# Editing a nanobody against a Hymenoscyphus protein

The target is a carboxymuconolactone decarboxylase-like domain-containing protein from Hymenoscyphus, possibly just one domain of it: MERTPPIEPENLDEKQRPLYDAISGIMDTHYKGKFAYKTPSGAFLGPMQTLLYTPSLANTSFGLQQQLATLPGLPKLARETAILTTSVLYCNKYMQYSHGILAEANGLSNEQIALIKAGRKPDTLDTASSVAYDVATGIITQKGPLGQELWENGVRVLGREGMLALLHYVGFYSYTSVVLNGCNIEAPTHI

The starting binder is a 126-residue nanobody: EVQLVESGGGLVQPGGSLRLSCAASGRTSTIQSMAWFRQAPGQEREFVAGIYVSGGSTLYADSVRGRFTNSRDNSKNTLYLQMNSLRAEDTAVYYCAASPVYVGDLITKPNVFAYWGQGTLVTVSS

In silico complex, binder last:
Amino acid sequence: MERTPPIEPENLDEKQRPLYDAISGIMDTHYKGKFAYKTPSGAFLGPMQTLLYTPSLANTSFGLQQQLATLPGLPKLARETAILTTSVLYCNKYMQYSHGILAEANGLSNEQIALIKAGRKPDTLDTASSVAYDVATGIITQKGPLGQELWENGVRVLGREGMLALLHYVGFYSYTSVVLNGCNIEAPTHI
Amino acid sequence: EVQLVESGGGLVQPGGSLRLSCAASGRTSTIQSMAWFRQAPGQEREFVAGIYVSGGSTLYADSVRGRFTNSRDNSKNTLYLQMNSLRAEDTAVYYCAASPVYVGDLITKPNVFAYWGQGTLVTVSS
């Protein structure tokens, strides 16, 4: 049974409508034609699907996502590597779907994406993406403070600003993964 | 619901100044991003200046940087555009826009704004 069904645009209430309009404009600008973030009738899919059910939270949560893109020091390829790795570690199928596509668009090879989705680190990652994979894996799986060696290597490769951006991205997409898994949000399927 | 009302447009000589105001009313506590756009006859709407409510940082189109100043009075929920050194090419209808979300670098795009004012005409003519 759907826990937070997609909301048809004509059924949005007065709190949801302005959020939908603004978020739809942003999503269309970034992702139109890349992956399915709306149904054919325009209802949001994925994280935005669930956010419409908590509209008082939605602008803050989505705003945090938008603000992350302003953080310096983390190359886009390393960012997508960290997000995809996070989605795999949380077993989140929607994020694996959407960020697999975005990772390819940002320069990961299909072989690299397939290995990451299989839970394996590609040995062909560039230095920044290799660090992003290791840090995401370490902080999620070790269940405590990130080890000193991983921290030092992260700062050496990314600088302090890039390392902090990486941690915020992993944290945000861990939060997103938990919400999506709690609401049982699945990836779109083809026939 | 948020309503935006622009004022302060008019006729001005080249090199002159005008100050535009955009008064916001309704659920104004939800506003996270605001911007000025303008539309000249036969042209698409173009970005002029933006401001983020959190942090108060501003962004300007290259064509107005150094001449226009965007500012916000939080106590009055009013956005201001001080326009100095006006040129004929600044002639347009000026629109205020607002979004309930932080729009990031997309603040230059009209489609990320949920709320729009009716516009105020600025004419720069000798």
């Amino acid at each position: 049974m759907e826990r937070t069904p997609p909301i048809e645009p004509e059924n949005l209430d007065e709190k949801q409508r302005p959020l939908y309009d603004a978020i739809s404009g942003i999503m269309d600008t970034h992702y139109k034609g890349k992956f399915a973030y709306k149904t054919p009738s325009g209802a949001f899919l994925g994280p935005m699907q669930t956010l419409l059910y908590t509209p008082s939270l939605a602008n803050t949560s989505f705003g945090l996502q938008q603000q992350l893109a302003t953080l310096p020091g983390l190359p886009k390829l390393a960012r997508e590597t960290a997000i995809l790795t996070t989605s795999v570690l949380y077993c989140n199928k929607y994020m694996q779907y959407s960020h697999g596509i975005l990772a390819e668009a940002n320069g990961l090879s299909n072989e690299q994406i397939a290995l990451i989705k299989a839970g394996r680190k590609p040995d062909t990652l560039d230095t920044a993406s290799s660090v992003a994979y290791d840090v995401a894996t370490g902080i999620i799986t070790q269940k405590g403070p990130l080890g000193q060696e991983l921290w030092e290597n992260g700062v050496r490769v990314l600088g302090r600003e890039g390392m902090l951006a990486l941690l915020h991205y992993v944290g945000f997409y861990s939060y997103t993964s938990v919400v999506l898994n709690g609401c049982n949000i699945e990836a779109p399927t083809h026939i | 619901e948020v309503q935006l009302v622009e004022s302060g447009g008019g006729l001005v000589q080249p090199g002159g100044s005008l100050r535009l105001s955009c008064a916001a009313s309704g659920r104004t506590s939800t506003i996270q991003s605001m911007a000025w756009f303008r539309q000249a006859p036969g042209q698409e709407r173009e970005f002029v200046a933006g401001i983020y409510v959190s942090g108060g940082s501003t962004l300007y189109a290259d064509s107005v940087r150094g001449r226009f100043t965007n500012s916000r009075d939080n106590s009055k929920n009013t956005l201001y555009l001080q326009m100095n050194s006006l040129r004929a090419e600044d002639t347009a209808v000026y629109y205020c826009a607002a979004s309930p979300v932080y729009v990031g670098d997309l603040i230059t795009k009209p489609n990320v704004f949920a709320y729009w004012g009716q516009g105020t005409l600025v004419t720069v003519s000798s």

The site is mostly helical and spans two stretches of the target, Glu14 to His30 and Asn59 to Thr70. The nanobody meets it mainly through its CDR3 loop. Residues are numbered sequentially along each chain, not by an antibody scheme.

Every structure and change in binding here is computed, not measured. Each variant is made from the current lead, the best design so far, and compared with it.

## Val112 to Phe

Is the predicted effect of Val112 to Phe on affinity positive, negative, or null? Strongly negative. The binder's valine rests against the target's Ile26, whereas the variant cannot be placed reliably. An aromatic ring may be too large here, and the starting design remains the current lead.

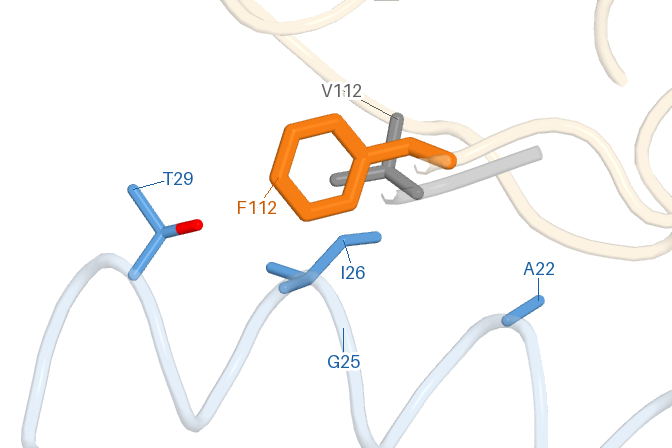
Val112 to Phe near the target's Gly25 and Ile26, with the old side chain gray, the new one orange and target residues blue. These views use one predicted model apiece and draw its polar contacts as dashes; the description keeps to bonds found in a majority of the models.

## Arg27 to His, Gln32 to Ser, Pro100 to Phe, Ala114 to Trp

How does this variant bind compared with the current lead? It is predicted to bind far more weakly, with no dependable placement. The binder's Arg27 and Gln32 only graze the target, but Pro100 nestles against target Pro18, Leu19 and Ala22, and Ala114 also meets Pro18. Crowding by two large rings is plausible, though no single edit can be blamed.

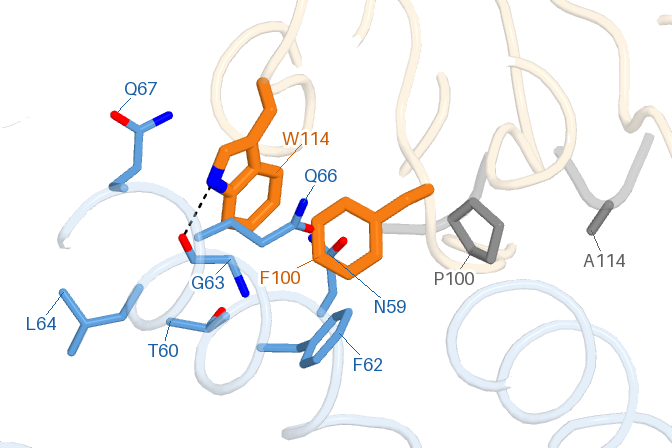
Pro100 to Phe and Ala114 to Trp, with target residues including Asn59, Phe62 and Gln66.

## Tyr102 to His

Would you expect Tyr102 to His to help this binder engage the target? No, it should hinder engagement severely. The tyrosine lies against the target's Gln66 and Gln67 and hydrogen-bonds to the latter. Histidine yields no trustworthy complex, perhaps because its smaller, more polar ring cannot cover the same surface.

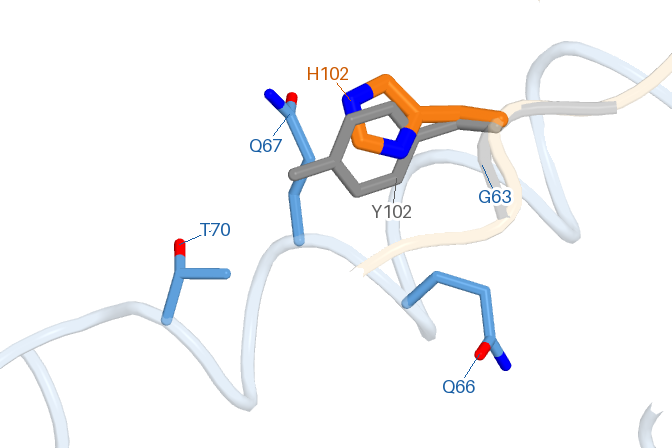
Tyr102 to His beside the target's Gln66 and Gln67.

## Ser99 to Thr

Does Ser99 to Thr bring about stronger binding? No, predicted binding weakens sharply, and the binder's position becomes uncertain. The serine only brushes the target's Ala22, so contacts explain little. The added methyl group might disturb the shape of CDR3.

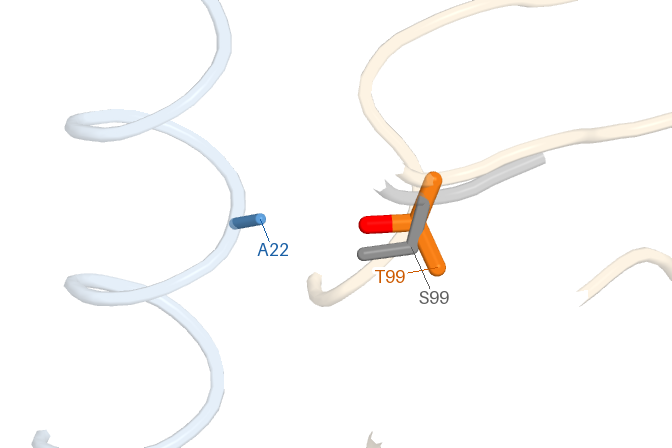
Ser99 to Thr near the target's Ala22.

## Arg27 to Lys, Leu106 to Phe, Val112 to Tyr, Ala114 to Ser

Is binding enhanced by these edits together? No, it is predicted to be greatly diminished, and no convincing complex emerges. The binder's Leu106 and Val112 share the target's Ile26, and both become aromatic. That echoes Val112 to Phe, but the changes at binder positions 27 and 114 could also contribute.

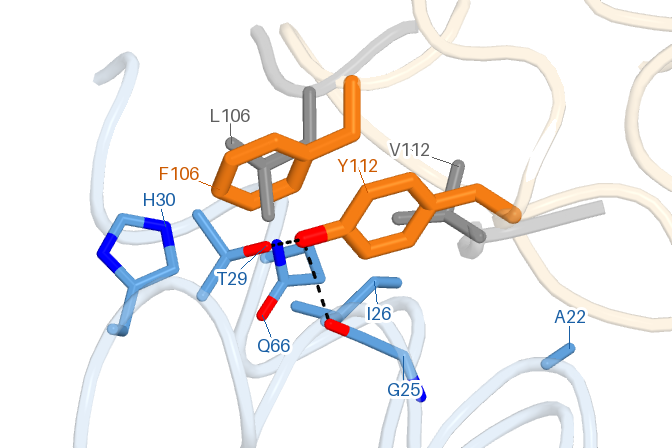
Leu106 to Phe and Val112 to Tyr near the target's Ile26, Thr29 and His30.

## Tyr52 to Leu, Val53 to Leu, Ser54 to Leu, Val101 to Leu

Is the computed effect of these leucines positive, negative, or null? Strongly negative, leaving the binding arrangement unresolved. The three CDR2 residues have no lasting target contact, while the binder's Val101 sits against target Asn59 and Phe62. A longer side chain may fit poorly there, although this variant does not isolate it.

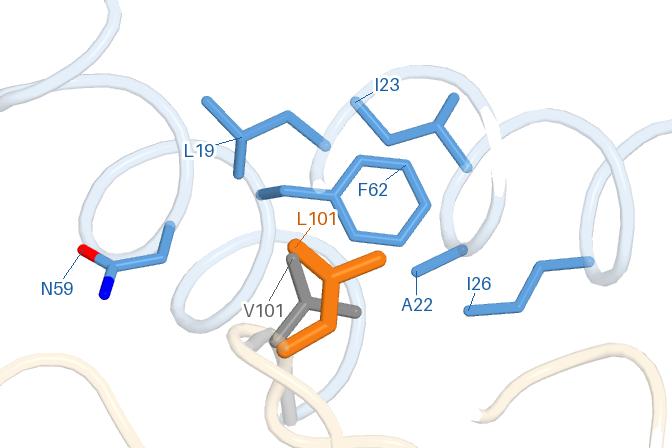
Val101 to Leu among target residues including Ile23, Asn59 and Phe62.

## Leu106 to Val

How does the Leu106 to Val variant bind compared with the current lead? It is predicted to bind more tightly, and it becomes the current lead. Both side chains touch the target's Ile26, Thr29 and His30. Valine is shorter and less flexible, so it may supply the same nonpolar contact with less crowding.

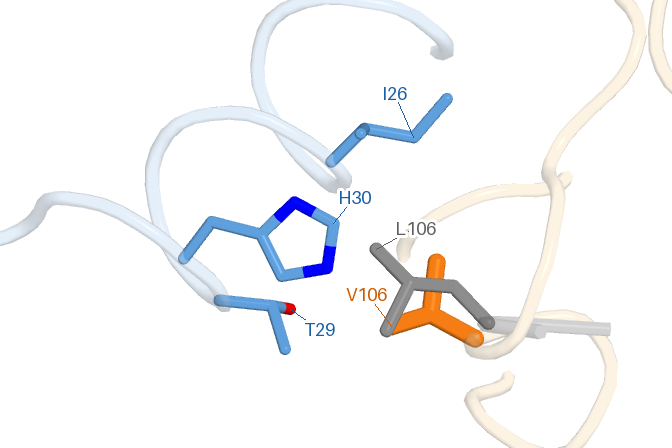
Leu106 to Val against the target's Ile26, Thr29 and His30.

## Ser99 to Gln, Tyr102 to Val, Val106 to Leu, Tyr115 to Thr

Would you expect this combination to help engagement? No, it should hinder it greatly, and the variant finds no reliable position. It removes the binder's rings from the target's Gln66 and Gln67 and from Pro18, enlarges Ser99, and restores the less favored leucine. Their separate costs are unknown.

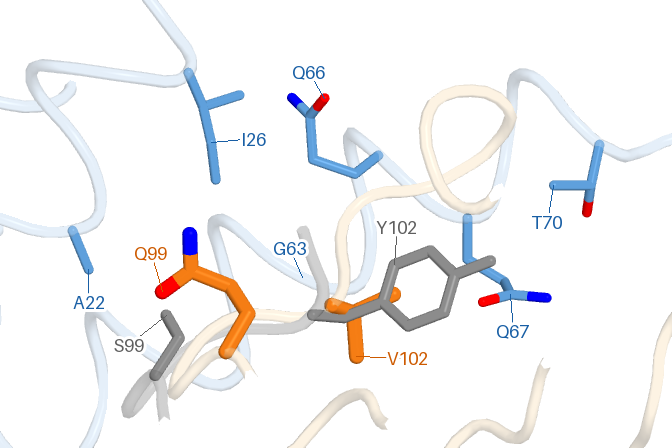
Tyr102 to Val and Ser99 to Gln, with target residues including Ala22, Gln66 and Gln67.

## Val106 to Ile

Does Val106 to Ile bring about stronger binding? No, modelled binding weakens, so valine stays. Isoleucine still reaches the target's Ile26, Thr29 and His30. Like leucine, it has one more carbon than valine, which suggests that size matters more here than branching.

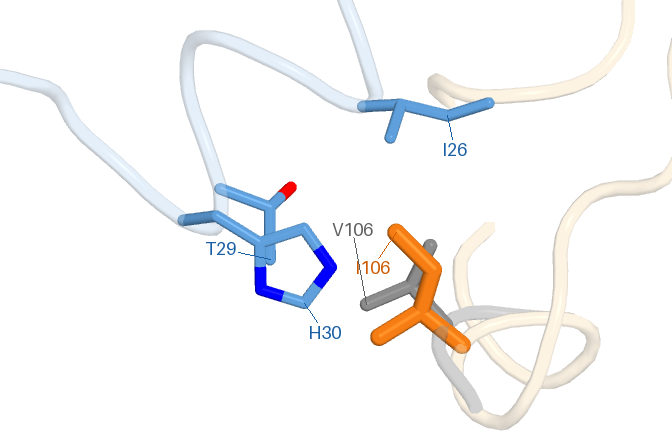
Val106 to Ile against the target's Ile26, Thr29 and His30.

## Val101 to Arg

Is binding enhanced by Val101 to Arg? No, it is predicted to fall steeply, with no credible placement. The valine contacts the target's Asn59 and Phe62. A long, charged side chain probably suits this partly nonpolar spot badly.

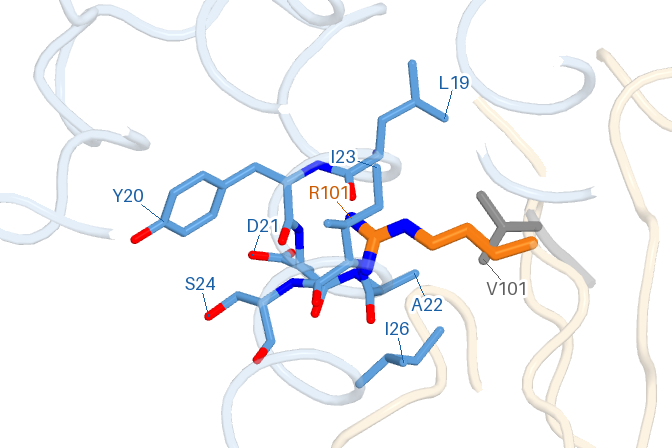
Val101 to Arg, laid onto the earlier design's pose, near the target's Leu19, Ala22 and Ile23.

## Thr30 to Asn

Is the predicted effect of Thr30 to Asn positive, negative, or null? Essentially null, and the edit is not kept. Either small polar residue at this CDR1 position only skims the target's Asn59, so little seems to be at stake.

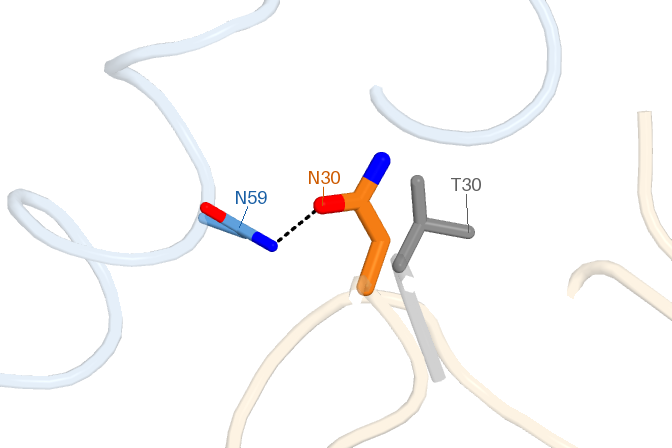
Thr30 to Asn near the target's Asn59.

## Asp105 to Ile

How does the Asp105 to Ile variant bind compared with the current lead? It is expected to bind much more weakly, and its position is unresolved. The aspartate makes only glancing contact with the target's His30. Its carboxylate may nevertheless offer a polar partner or steady the loop, which isoleucine's side chain could not do in the same way.

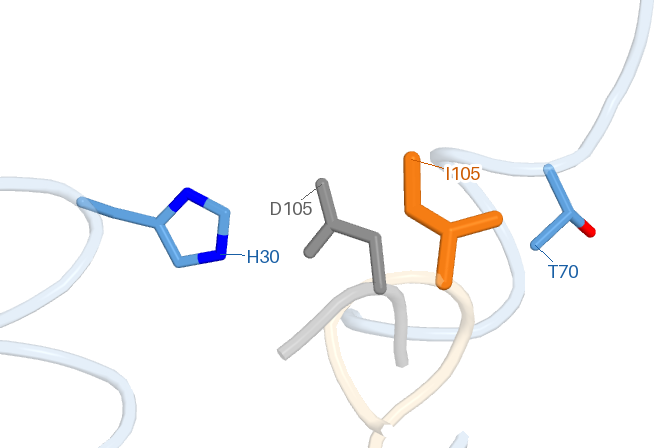
Asp105 to Ile near the target's His30 and Thr70.

## Gly55 to Asp

Would you expect Gly55 to Asp to help engagement? Yes, it should help, and this variant becomes the current lead. Neither residue holds a steady contact with the target, so contacts do not explain the gain. Stiffening CDR2 or changing the binder's charge are possibilities.

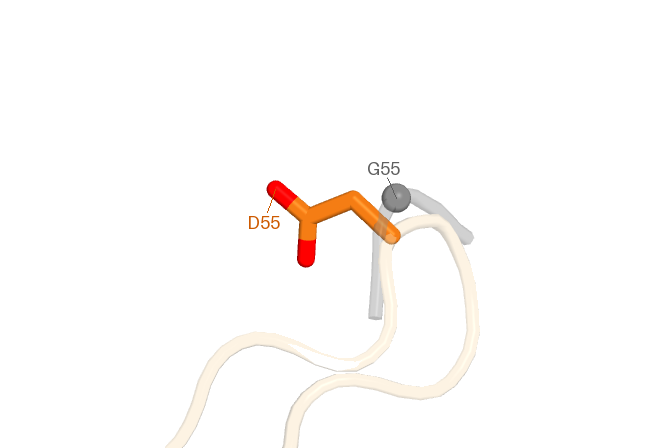
Gly55 to Asp, with no target residue close enough to be drawn.

## Pro110 to Ala

Does Pro110 to Ala bring about stronger binding? No, predicted binding roughly matches the current lead, which stays unchanged. Neither side chain engages the target consistently, and CDR3 apparently does not need proline's rigidity here.

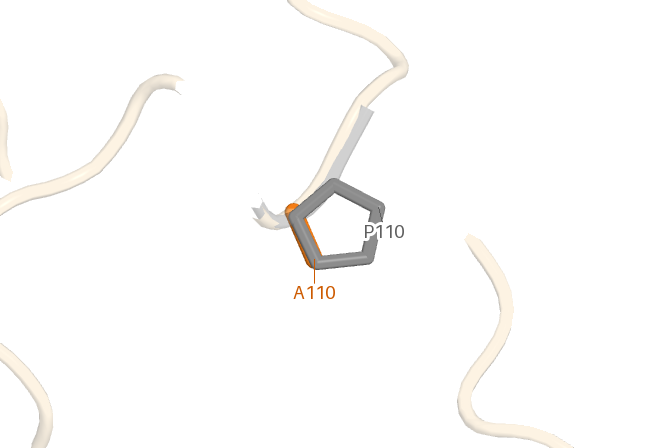
Pro110 to Ala, with no target residue near enough to show.

## Val101 to Leu, Tyr102 to Phe, Asn111 to Arg, Ala114 to Gln

Is binding enhanced by this variant? No, it is predicted to be much diminished, without a dependable complex. All four binder positions touch the target, at Asn59 and Phe62, Gln66 and Gln67, Gly25, and Pro18 respectively. Three side chains grow and the tyrosine loses its hydroxyl, so the cause cannot be narrowed to one.

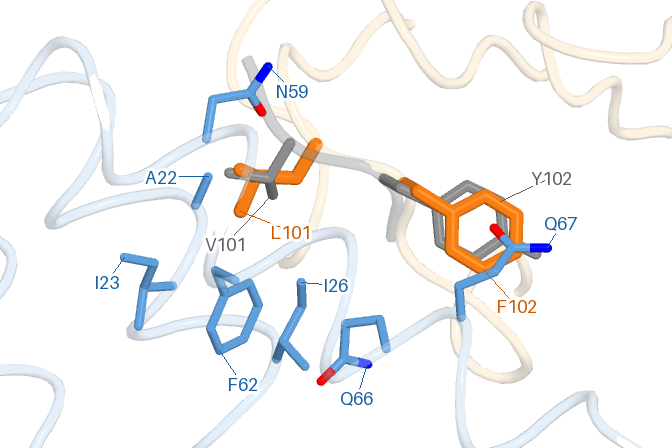
Val101 to Leu and Tyr102 to Phe near the target's Phe62, Gln66 and Gln67.

## Tyr102 to Lys

Is the computed effect of Tyr102 to Lys positive, negative, or null? Negative, so tyrosine stays. Its ring lies against the target's Gln66 and Gln67, whereas lysine only brushes Asn59, Phe62 and Gln66. The binder's Gln32 gains contact with target Asn59, but Pro100 loses its backbone hydrogen bond to that residue. As with histidine, the broad tyrosine surface seems hard to replace.

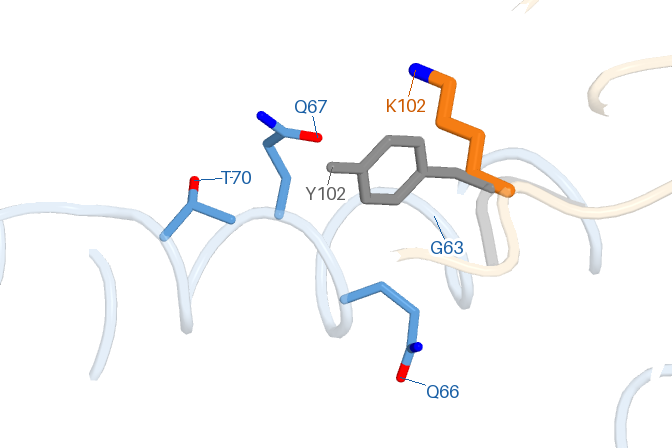
Tyr102 to Lys beside the target's Gln66 and Gln67.

## Tyr52 to Gln, Val53 to Leu, Thr108 to Asp, Pro110 to Ala

How does this variant bind compared with the current lead? It is predicted to bind more tightly, and all four edits are carried forward. None of these binder positions has a stable target contact before or after, so any benefit is presumably indirect. Pro110 to Ala makes little difference alone, and no single edit can take the credit.

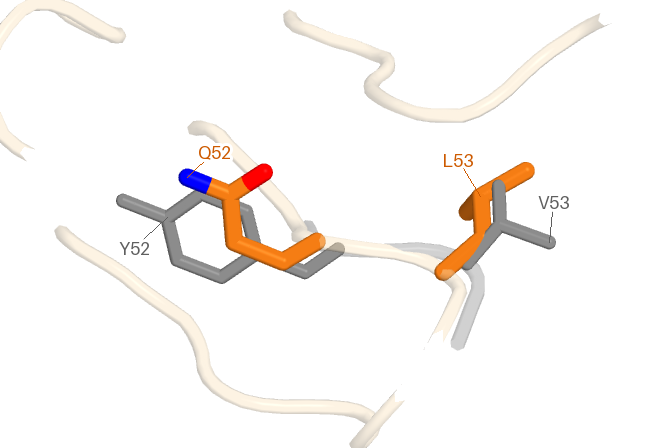
Tyr52 to Gln and Val53 to Leu, with no target residue close enough to be drawn.

## Ala114 to Tyr

Would you expect Ala114 to Tyr to help engagement? No, it should hinder it, so alanine stays. Alanine touches only the target's Pro18, while tyrosine also reaches Arg17 and Asp21. Wider contact need not be better: the ring may crowd the helix or shield those charged residues from water.

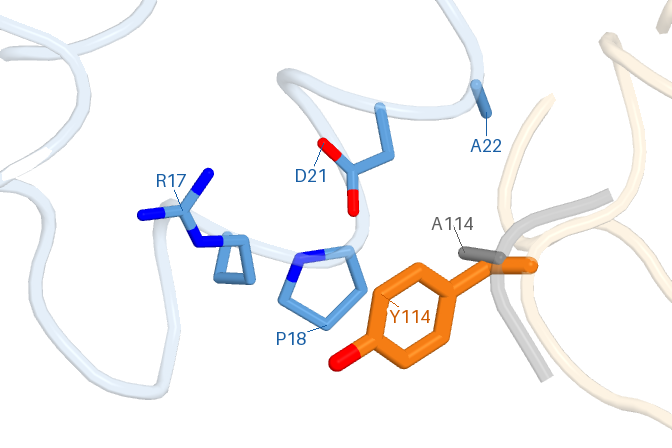
Ala114 to Tyr near the target's Arg17, Pro18 and Asp21.

## What this target wants

The best design overall combines Tyr52 to Gln, Val53 to Leu, Gly55 to Asp, Leu106 to Val, Thr108 to Asp and Pro110 to Ala: EVQLVESGGGLVQPGGSLRLSCAASGRTSTIQSMAWFRQAPGQEREFVAGIQLSDGSTLYADSVRGRFTNSRDNSKNTLYLQMNSLRAEDTAVYYCAASPVYVGDVIDKANVFAYWGQGTLVTVSS

It is predicted to bind far better than the starting nanobody, and its modelled interface is moderately confident.

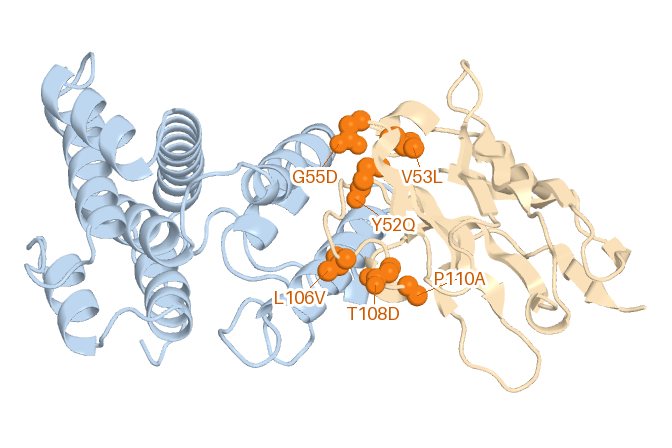
The final complex, with the target pale blue, the binder pale orange and side chains that differ from the start as orange spheres.

The predictions favor a CDR3 that lays compact, nonpolar side chains against the target's helices. The binder's Pro100 covers target Pro18, Leu19 and Ala22, and its Val101 meets Ile23, Asn59 and Phe62. Binder valines 103, 106 and 112 surround the target's Ile26, with valine preferred over both leucine and isoleucine at 106. The binder's Ala114 and Tyr115 flank target Pro18, and its Asn111 rests on Gly25.

The models also favor the binder's Tyr102 against target Gln66 and Gln67, and its Asp105, which hydrogen-bonds to target His30 in the final complex. Away from the interface, some CDR2 and CDR3 edits improve predicted binding for reasons the contacts leave open.

On this computed evidence, avoid aromatic rings at binder positions 112 and 114, arginine at 101, a larger residue at 99, isoleucine at 105, and replacing Tyr102.